Client: The target is a GNAT family N-acetyltransferase from Streptomyces: MTNDEVTPAAAAIVARSWQTLLGYGPDRIDPAVPRAAYSHPALRELFPAVSHGVLYLSRCIRYPWTRDIGTAFPQAAGGYRVRRQSDSTLLGVTETAEEAYRLIAAHLPEGCGPAIDGTANDL

My starting nanobody is: QWQLVESGGGLVQAGGSLRLSCTASGFTFSDLKLGWYRQTAGNEREWVAFIYEGGITSYADSVKGRFTISRDNAKNTVYLQMNSLKPEDTAVYYCAAHDFAIELESWGQGTPVTVSS

A model of the two together, with the target as the first chain:
């Protein structure tokens, strides 16, 4: 399984995905969110995706994706509920995206490294 | 609510070409990751190619250089151009759509491809 580890192709896909998402306007996602995530070296090596205004991060580039990285859910009243979806853990509630991604970066799964050219089943 | 329809499969001689199409309804492609998979009798579905929202592509080693995935967001359609086909490419080909926000995957019914030697 030579292609289920970190590869130049996986790193290129991750880098291009971040470039794409950092260019999104506020109609797709509040730009403060991907900027806050990208400021963390460990997070910008993960595969990012945006769906309905929420930024998700995965340790692999292909479906099924991992869900053990925290996700910051924007709240209508402002701020973020930060949850780890894999076990439904509430990591915290924060006022800013910067605080949310500090919390996410502080709770990365053990052995978390750059996203692999593979699926969650390869981890 | 989500529907994926594959077309373009058939019988082709080794060395030939086919172009598969997959049209989606009930989705917005901009948030989806789209891929082609294939399955032979008695085996699990095998990933073939993937296309990301930025137009970035990834391929299984067995098809690199022969297959090309592309998308047309205006038509909600993903394509698989299959060149230099081999008997080993004989399979039912499935289009799949994946939304990161939900753990739901959507698949078409498949389009059979037979490559005769």

Consultant: All the structures and binding effects here are computed, so treat them as plausible estimates rather than measurements.

Client: Before I order E53R, numbering sequentially along the chain, is it expected to hurt binding?

Consultant: Yes, predicted binding suffers badly. The binder's Glu53, in CDR2, only grazes target Leu21 and Tyr24, yet with arginine the nanobody has no reliable placement. Those slight contacts don't explain the loss, though a positive charge near target Arg28 may be unwelcome.

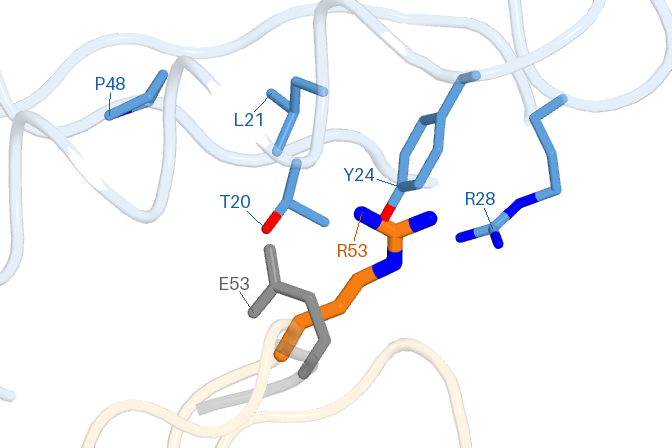
E53R laid onto the earlier pose, with the old side chain gray, the new one orange, and target residues including Leu21, Tyr24 and Arg28 blue. The close-ups each come from a single predicted structure, whose polar contacts are dashed; the text follows the consensus of the predictions, so the two can differ.

Client: Which way do K33T and F100P together shift affinity?

Consultant: Upward; predicted affinity rises. In CDR1, Lys33 lies against target Phe47 and Trp65, while threonine keeps only Trp65. In CDR3, proline retains Phe100's contacts with target Ala49, Tyr56 and Trp65, gives up Ser58 and Arg67, and adds Ser51. Binder Glu53 also gains a hydrogen bond to the target's Val50 backbone. Smaller side chains may let the loops settle closer, but neither change can be credited alone. Both carry forward.

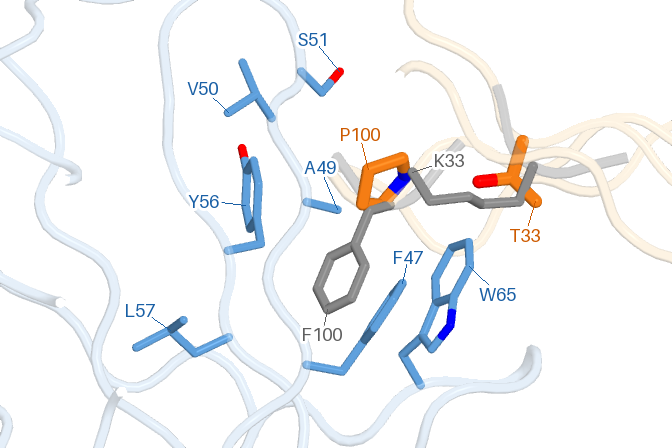
K33T and F100P with target Phe47, Ala49, Ser51, Tyr56 and Trp65.

Client: Is the mutant with D31N, D99Q and L104Y affinity-enhancing, affinity-reducing or neutral?

Consultant: Strongly affinity-reducing, as modelled. In the best design so far, Asp31 forms a salt bridge with target Arg28, Asp99 hydrogen-bonds to target Ser51, and Leu104 brushes target Tyr63. The mutant has no dependable binding arrangement. Removing two interacting carboxylates is a plausible cause, though the changes can't be separated.

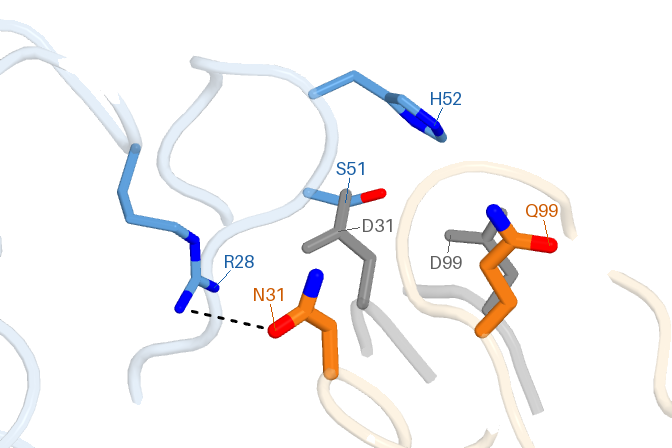
D31N and D99Q with target Arg28, Ser51 and His52.

Client: Would D99W alone hurt binding?

Consultant: Yes, binding is predicted to suffer. Tryptophan loses the hydrogen bond to target Ser51 and only skims Trp65 and Arg67. Binder Pro100 also loses target Trp65, and binder Glu103 its salt bridge to target Arg67, suggesting that the bulky ring disturbs the loop.

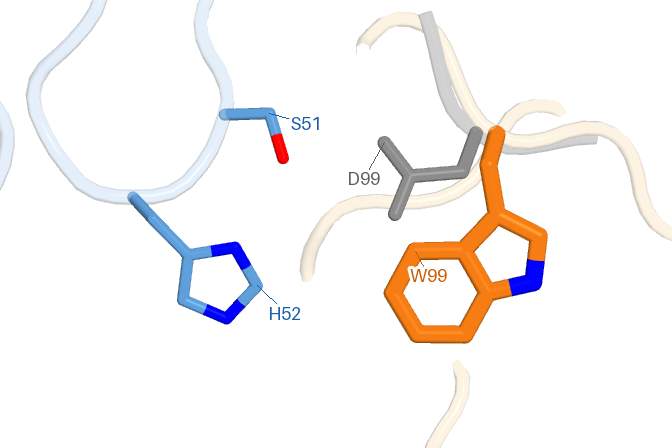
D99W with target Ser51 and His52.

Client: Where does E53R move affinity now that the binder has Thr33 and Pro100?

Consultant: Sharply downward, by prediction. Glu53 here touches target Ala49 and hydrogen-bonds to the Val50 backbone, while arginine keeps only Ala49. Its side chain cannot accept a hydrogen bond as glutamate does, and the reversed charge probably suits this patch poorly.

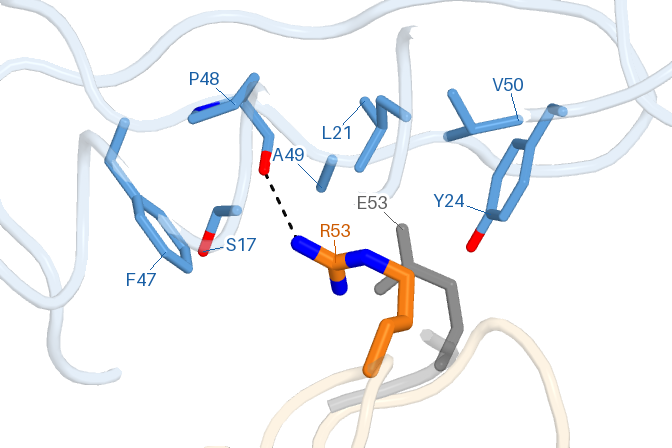
E53R with target Tyr24, Ala49 and Val50.

Client: How would you classify A101G?

Consultant: Neutral in predicted affinity. The methyl group of binder Ala101 rests on target Tyr56, while glycine makes only glancing contacts there and nearby. That packing seems to contribute little. Alanine stays.

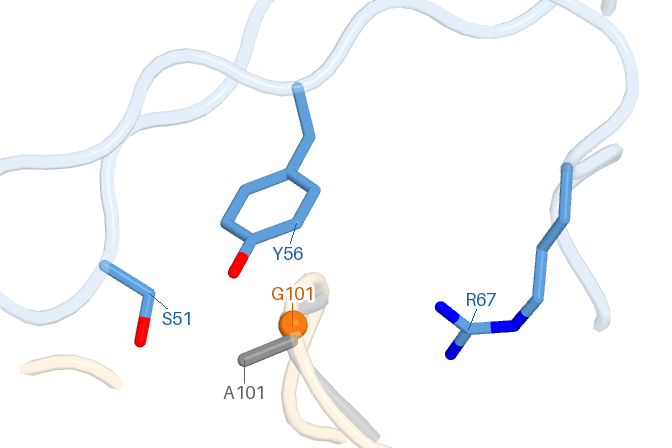
A101G with target Ser51, Tyr56 and Arg67.

Client: If I order E105D, do I lose binding?

Consultant: No, it's expected to be essentially neutral. Binder Glu105 lies against target Tyr63. The shorter aspartate keeps that contact and adds a hydrogen bond to it, with no evident benefit, so glutamate remains.

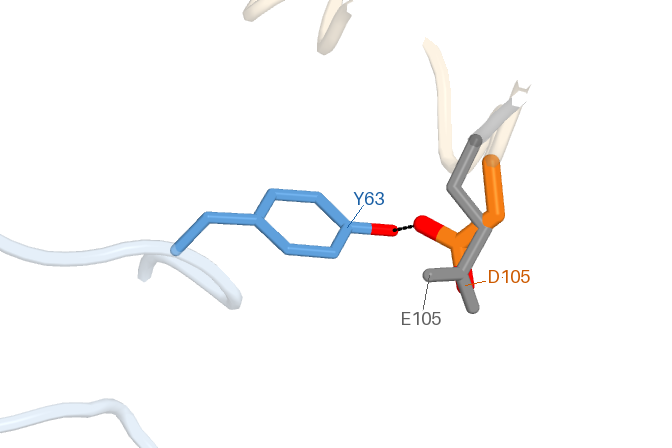
E105D with target Tyr63.

Client: Predict the direction for P100L.

Consultant: Downward; affinity likely drops. Leucine still meets target Ala49, Tyr56 and Trp65 but loses Ser51. New hydrogen bonds, from its backbone to target Arg67 and from binder Ala101 and Glu105 to target Gln85 and Tyr63, don't compensate. Proline's compact, rigid ring may hold CDR3 in a more suitable shape.

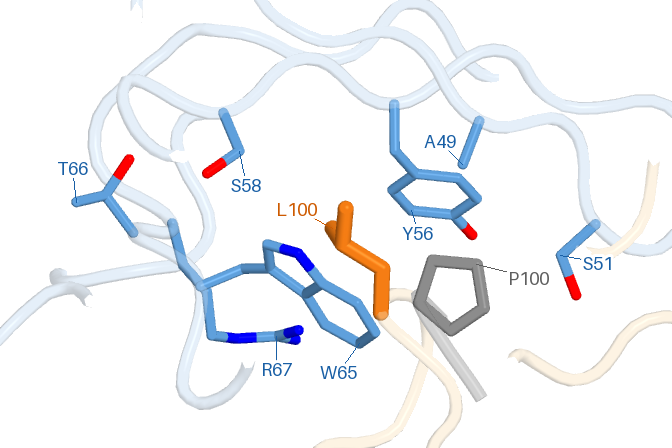
P100L with target Ala49, Ser51, Tyr56, Trp65 and Arg67.

Client: Which class does E53D fall into?

Consultant: Neutral, as computed. Aspartate trades the contacts with target Ala49 and Val50 for a hydrogen bond to Tyr24 and a salt bridge with Arg28. Either acid finds partners, which supports a preference for negative charge here. The binder keeps Glu53.

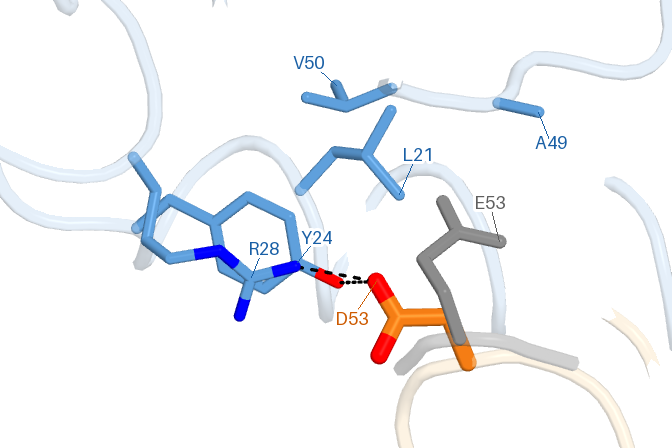
E53D with target Tyr24, Arg28, Ala49 and Val50.

Client: Before I102R goes on the order sheet, does it harm binding?

Consultant: No, it's actually predicted to help, and it carries forward. Binder Ile102 hardly reaches target Arg67, and arginine only brushes Arg67 and Tyr63, so the contacts don't explain the gain. A polar side chain may simply suit this lightly packed position.

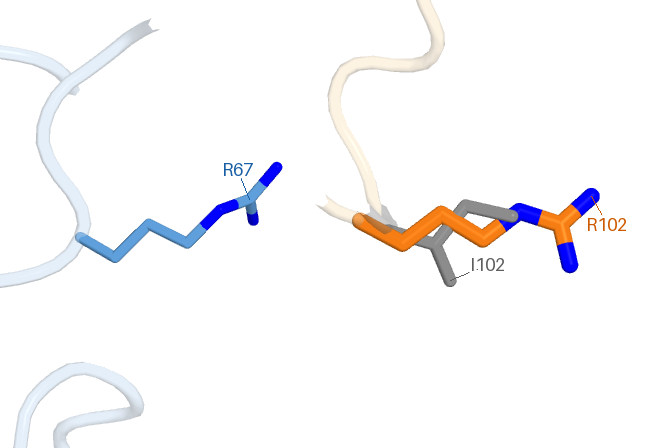
I102R with target Arg67.

Client: Does Y52F send affinity up or down?

Consultant: Down; modelled affinity falls steeply. Binder Tyr52 sits against target Phe47 and hydrogen-bonds to the backbone of Ile61. Phenylalanine preserves the packing but lacks the hydroxyl, which suggests that this bond is an important anchor for CDR2.

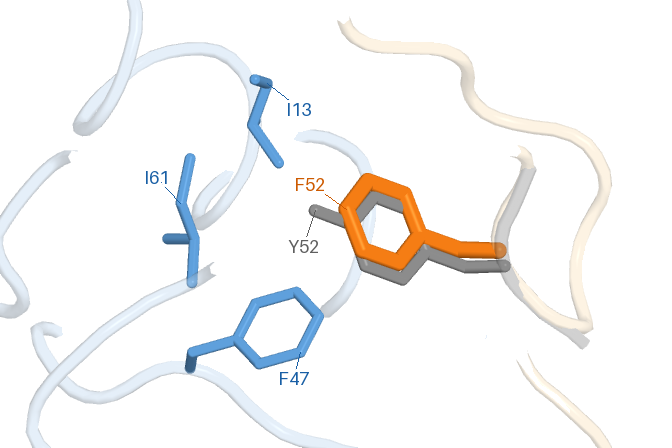
Y52F with target Ile13, Phe47 and Ile61.

Client: Is S58Y enhancing, reducing or neutral?

Consultant: Affinity-enhancing, by prediction. The binder's Ser58 contacts only target Ile13. Tyrosine spreads across Ala9, Ile13, Ile61 and Asp117 and hydrogen-bonds to Asp117, so its ring probably covers a hydrophobic patch while its hydroxyl meets the polar edge. Binder Ile56, Pro100 and Glu103 also gain contacts with target Ser17, Tyr56 and Tyr63, respectively. Tyr58 joins the best design so far.

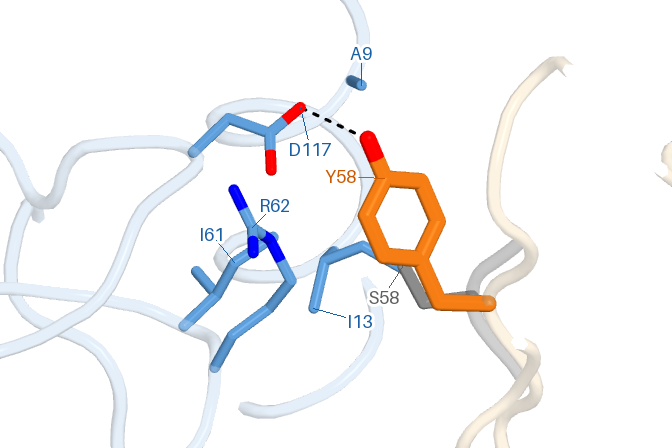
S58Y with target Ala9, Ile13, Ile61 and Asp117.

Client: Would ordering H98M cost me any binding?

Consultant: No, predicted binding is about the same. Histidine and methionine both nestle against target Tyr63 and Trp65, though binder Phe50 loses its contact with Tyr63. These aromatic rings seem to accept either partner. The change isn't adopted here.

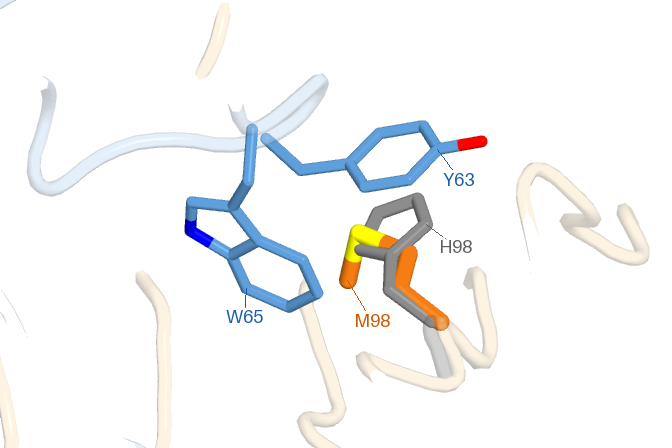
H98M with target Tyr63 and Trp65.

Client: Which way does affinity go with F50K, E53D and Y58N combined?

Consultant: Far downward in the prediction, with no trustworthy bound arrangement. The mutant removes binder Phe50's ring from target Arg62 and Tyr63, and binder Tyr58's from the patch around target Ile13. Lysine would also bring like charge toward Arg62. Since E53D alone is tolerated in an earlier design, the other two changes are the likelier causes.

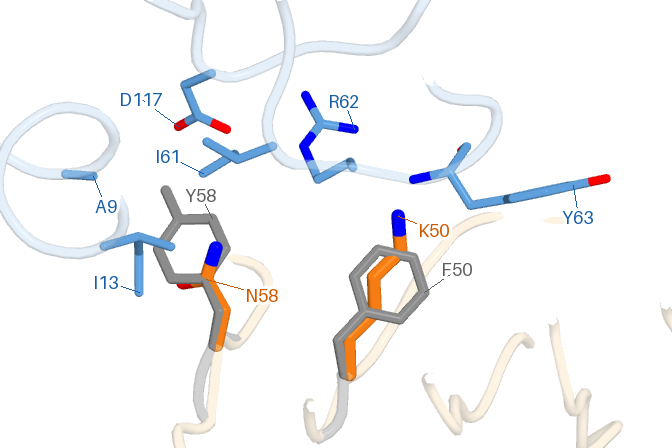
F50K and Y58N laid onto the earlier pose, with target Ile13, Arg62, Tyr63 and Asp117.

Client: Classify the mutant with P100Y, E103W and E105Y.

Consultant: Affinity-reducing, by a large predicted margin. Tyr100 keeps target Ala49, Tyr56 and Trp65 but loses Ser51 and a backbone hydrogen bond to Arg67; binder Ala101 loses its bond to Arg67 too. Trp103 gives up glutamate's links to target Tyr63 and Arg67 and merely grazes His52. Tyr105 touches target Tyr63 without the former hydrogen bond. Added bulk may displace CDR3, but no single change is isolated.

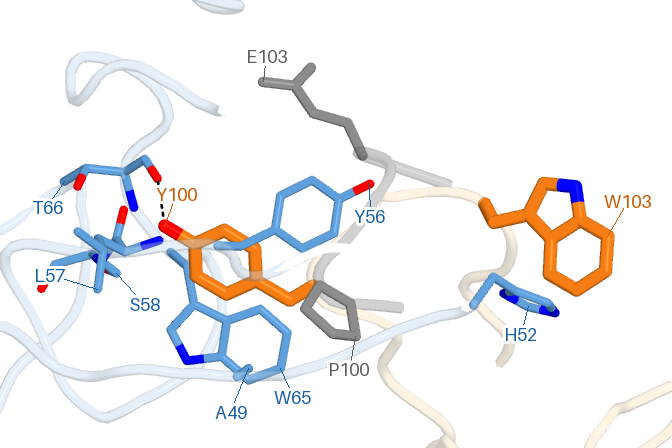
P100Y and E103W with target Ala49, His52, Tyr56 and Trp65.

Client: Does E103D weaken binding?

Consultant: No, it's modelled as essentially neutral. Aspartate still hydrogen-bonds to target Tyr63 but loses the salt bridge with Arg67. Elsewhere, binder Asp31 gains a hydrogen bond to target His52, and binder Phe50 loses target Tyr63. The bridge appears dispensable, although Glu103 stays.

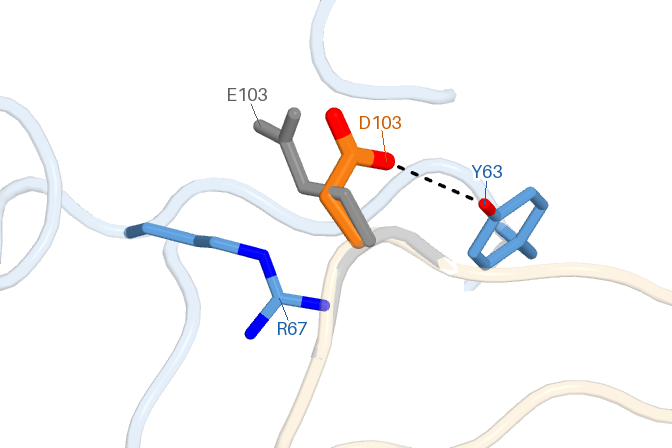
E103D with target Tyr63 and Arg67.

Client: What direction do you expect for G55D, H98M and A101S together?

Consultant: Upward; predicted affinity rises, and all three carry forward. Binder position 55 has no consistent target contact before or after. Met98 keeps target Tyr63 and Trp65, and Ser101 keeps target Tyr56 but loses the backbone bond to Arg67. Binder Asp31 exchanges a bond to the target's His52 backbone for a salt bridge with Arg28, while binder Glu103 loses its bridge to target Arg67. These trades don't clearly explain the gain. H98M alone is neutral, so the other changes or the combination presumably matter.

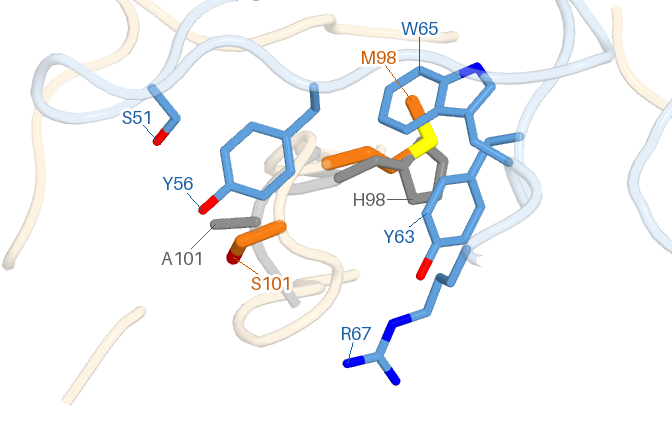
H98M and A101S with target Tyr56, Tyr63, Trp65 and Arg67.

Client: How does E105Y classify by itself?

Consultant: Neutral, by prediction, so Glu105 stays. Tyrosine loses the hydrogen bond to target Tyr63 but still leans on it. This suggests that the earlier loss with P100Y, E103W and E105Y owes more to one or both of the first two.

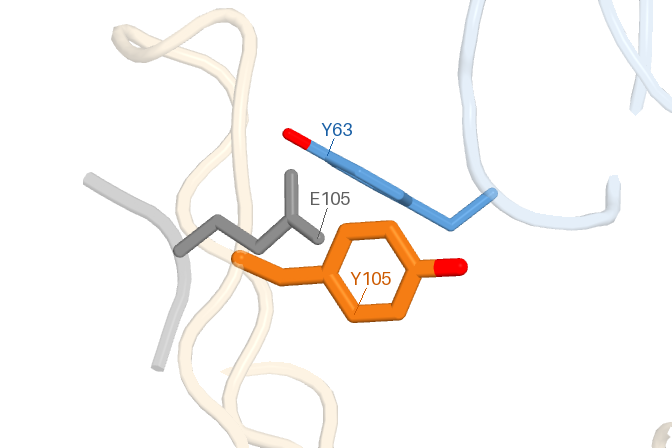
E105Y with target Tyr63.

Client: Which design comes out best overall?

Consultant: The one carrying K33T, G55D, S58Y, H98M, F100P, A101S and I102R. It is predicted to bind far better than the start, with a confidently modelled interface: QWQLVESGGGLVQAGGSLRLSCTASGFTFSDLTLGWYRQTAGNEREWVAFIYEGDITYYADSVKGRFTISRDNAKNTVYLQMNSLKPEDTAVYYCAAMDPSRELESWGQGTPVTVSS

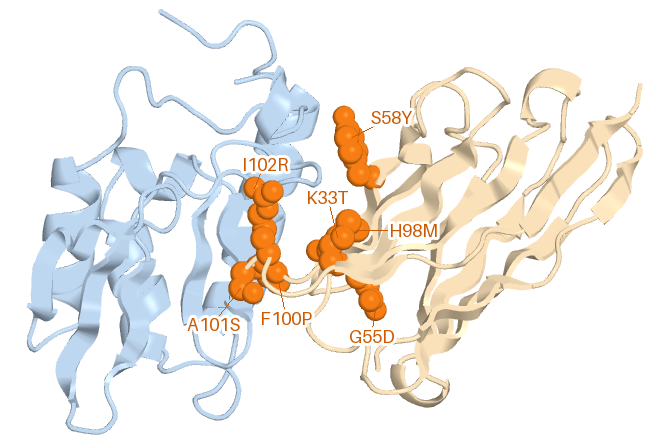
The whole final complex, with the target pale blue, the binder pale orange, and side chains that differ from the start as orange spheres.

Client: So what does this target want from a binder?

Consultant: In CDR2, the predictions favor tyrosines that both pack and hydrogen-bond: Tyr52 reaching the target's Ile61 backbone, and Tyr58 covering target Ala9, Ile13 and Ile61 while bonding to Asp117. They also favor an acid of either length at binder position 53.

In CDR3, they favor Asp99 facing target Ser51 and a compact proline at 100 against target Ala49 and Tyr56. Histidine or methionine serves at binder position 98, and arginine beats isoleucine at 102 for unclear reasons. Position 101 accepts small residues, 103 either acid, and 105 an acid or tyrosine. Binder Asp31 by target Arg28, Thr33 on target Trp65 and Phe50 on target Arg62 look worth keeping, though the evidence comes only from combined changes.

The predictions argue against arginine at binder position 53, removing Tyr52's hydroxyl, and adding bulk at 99 or 100.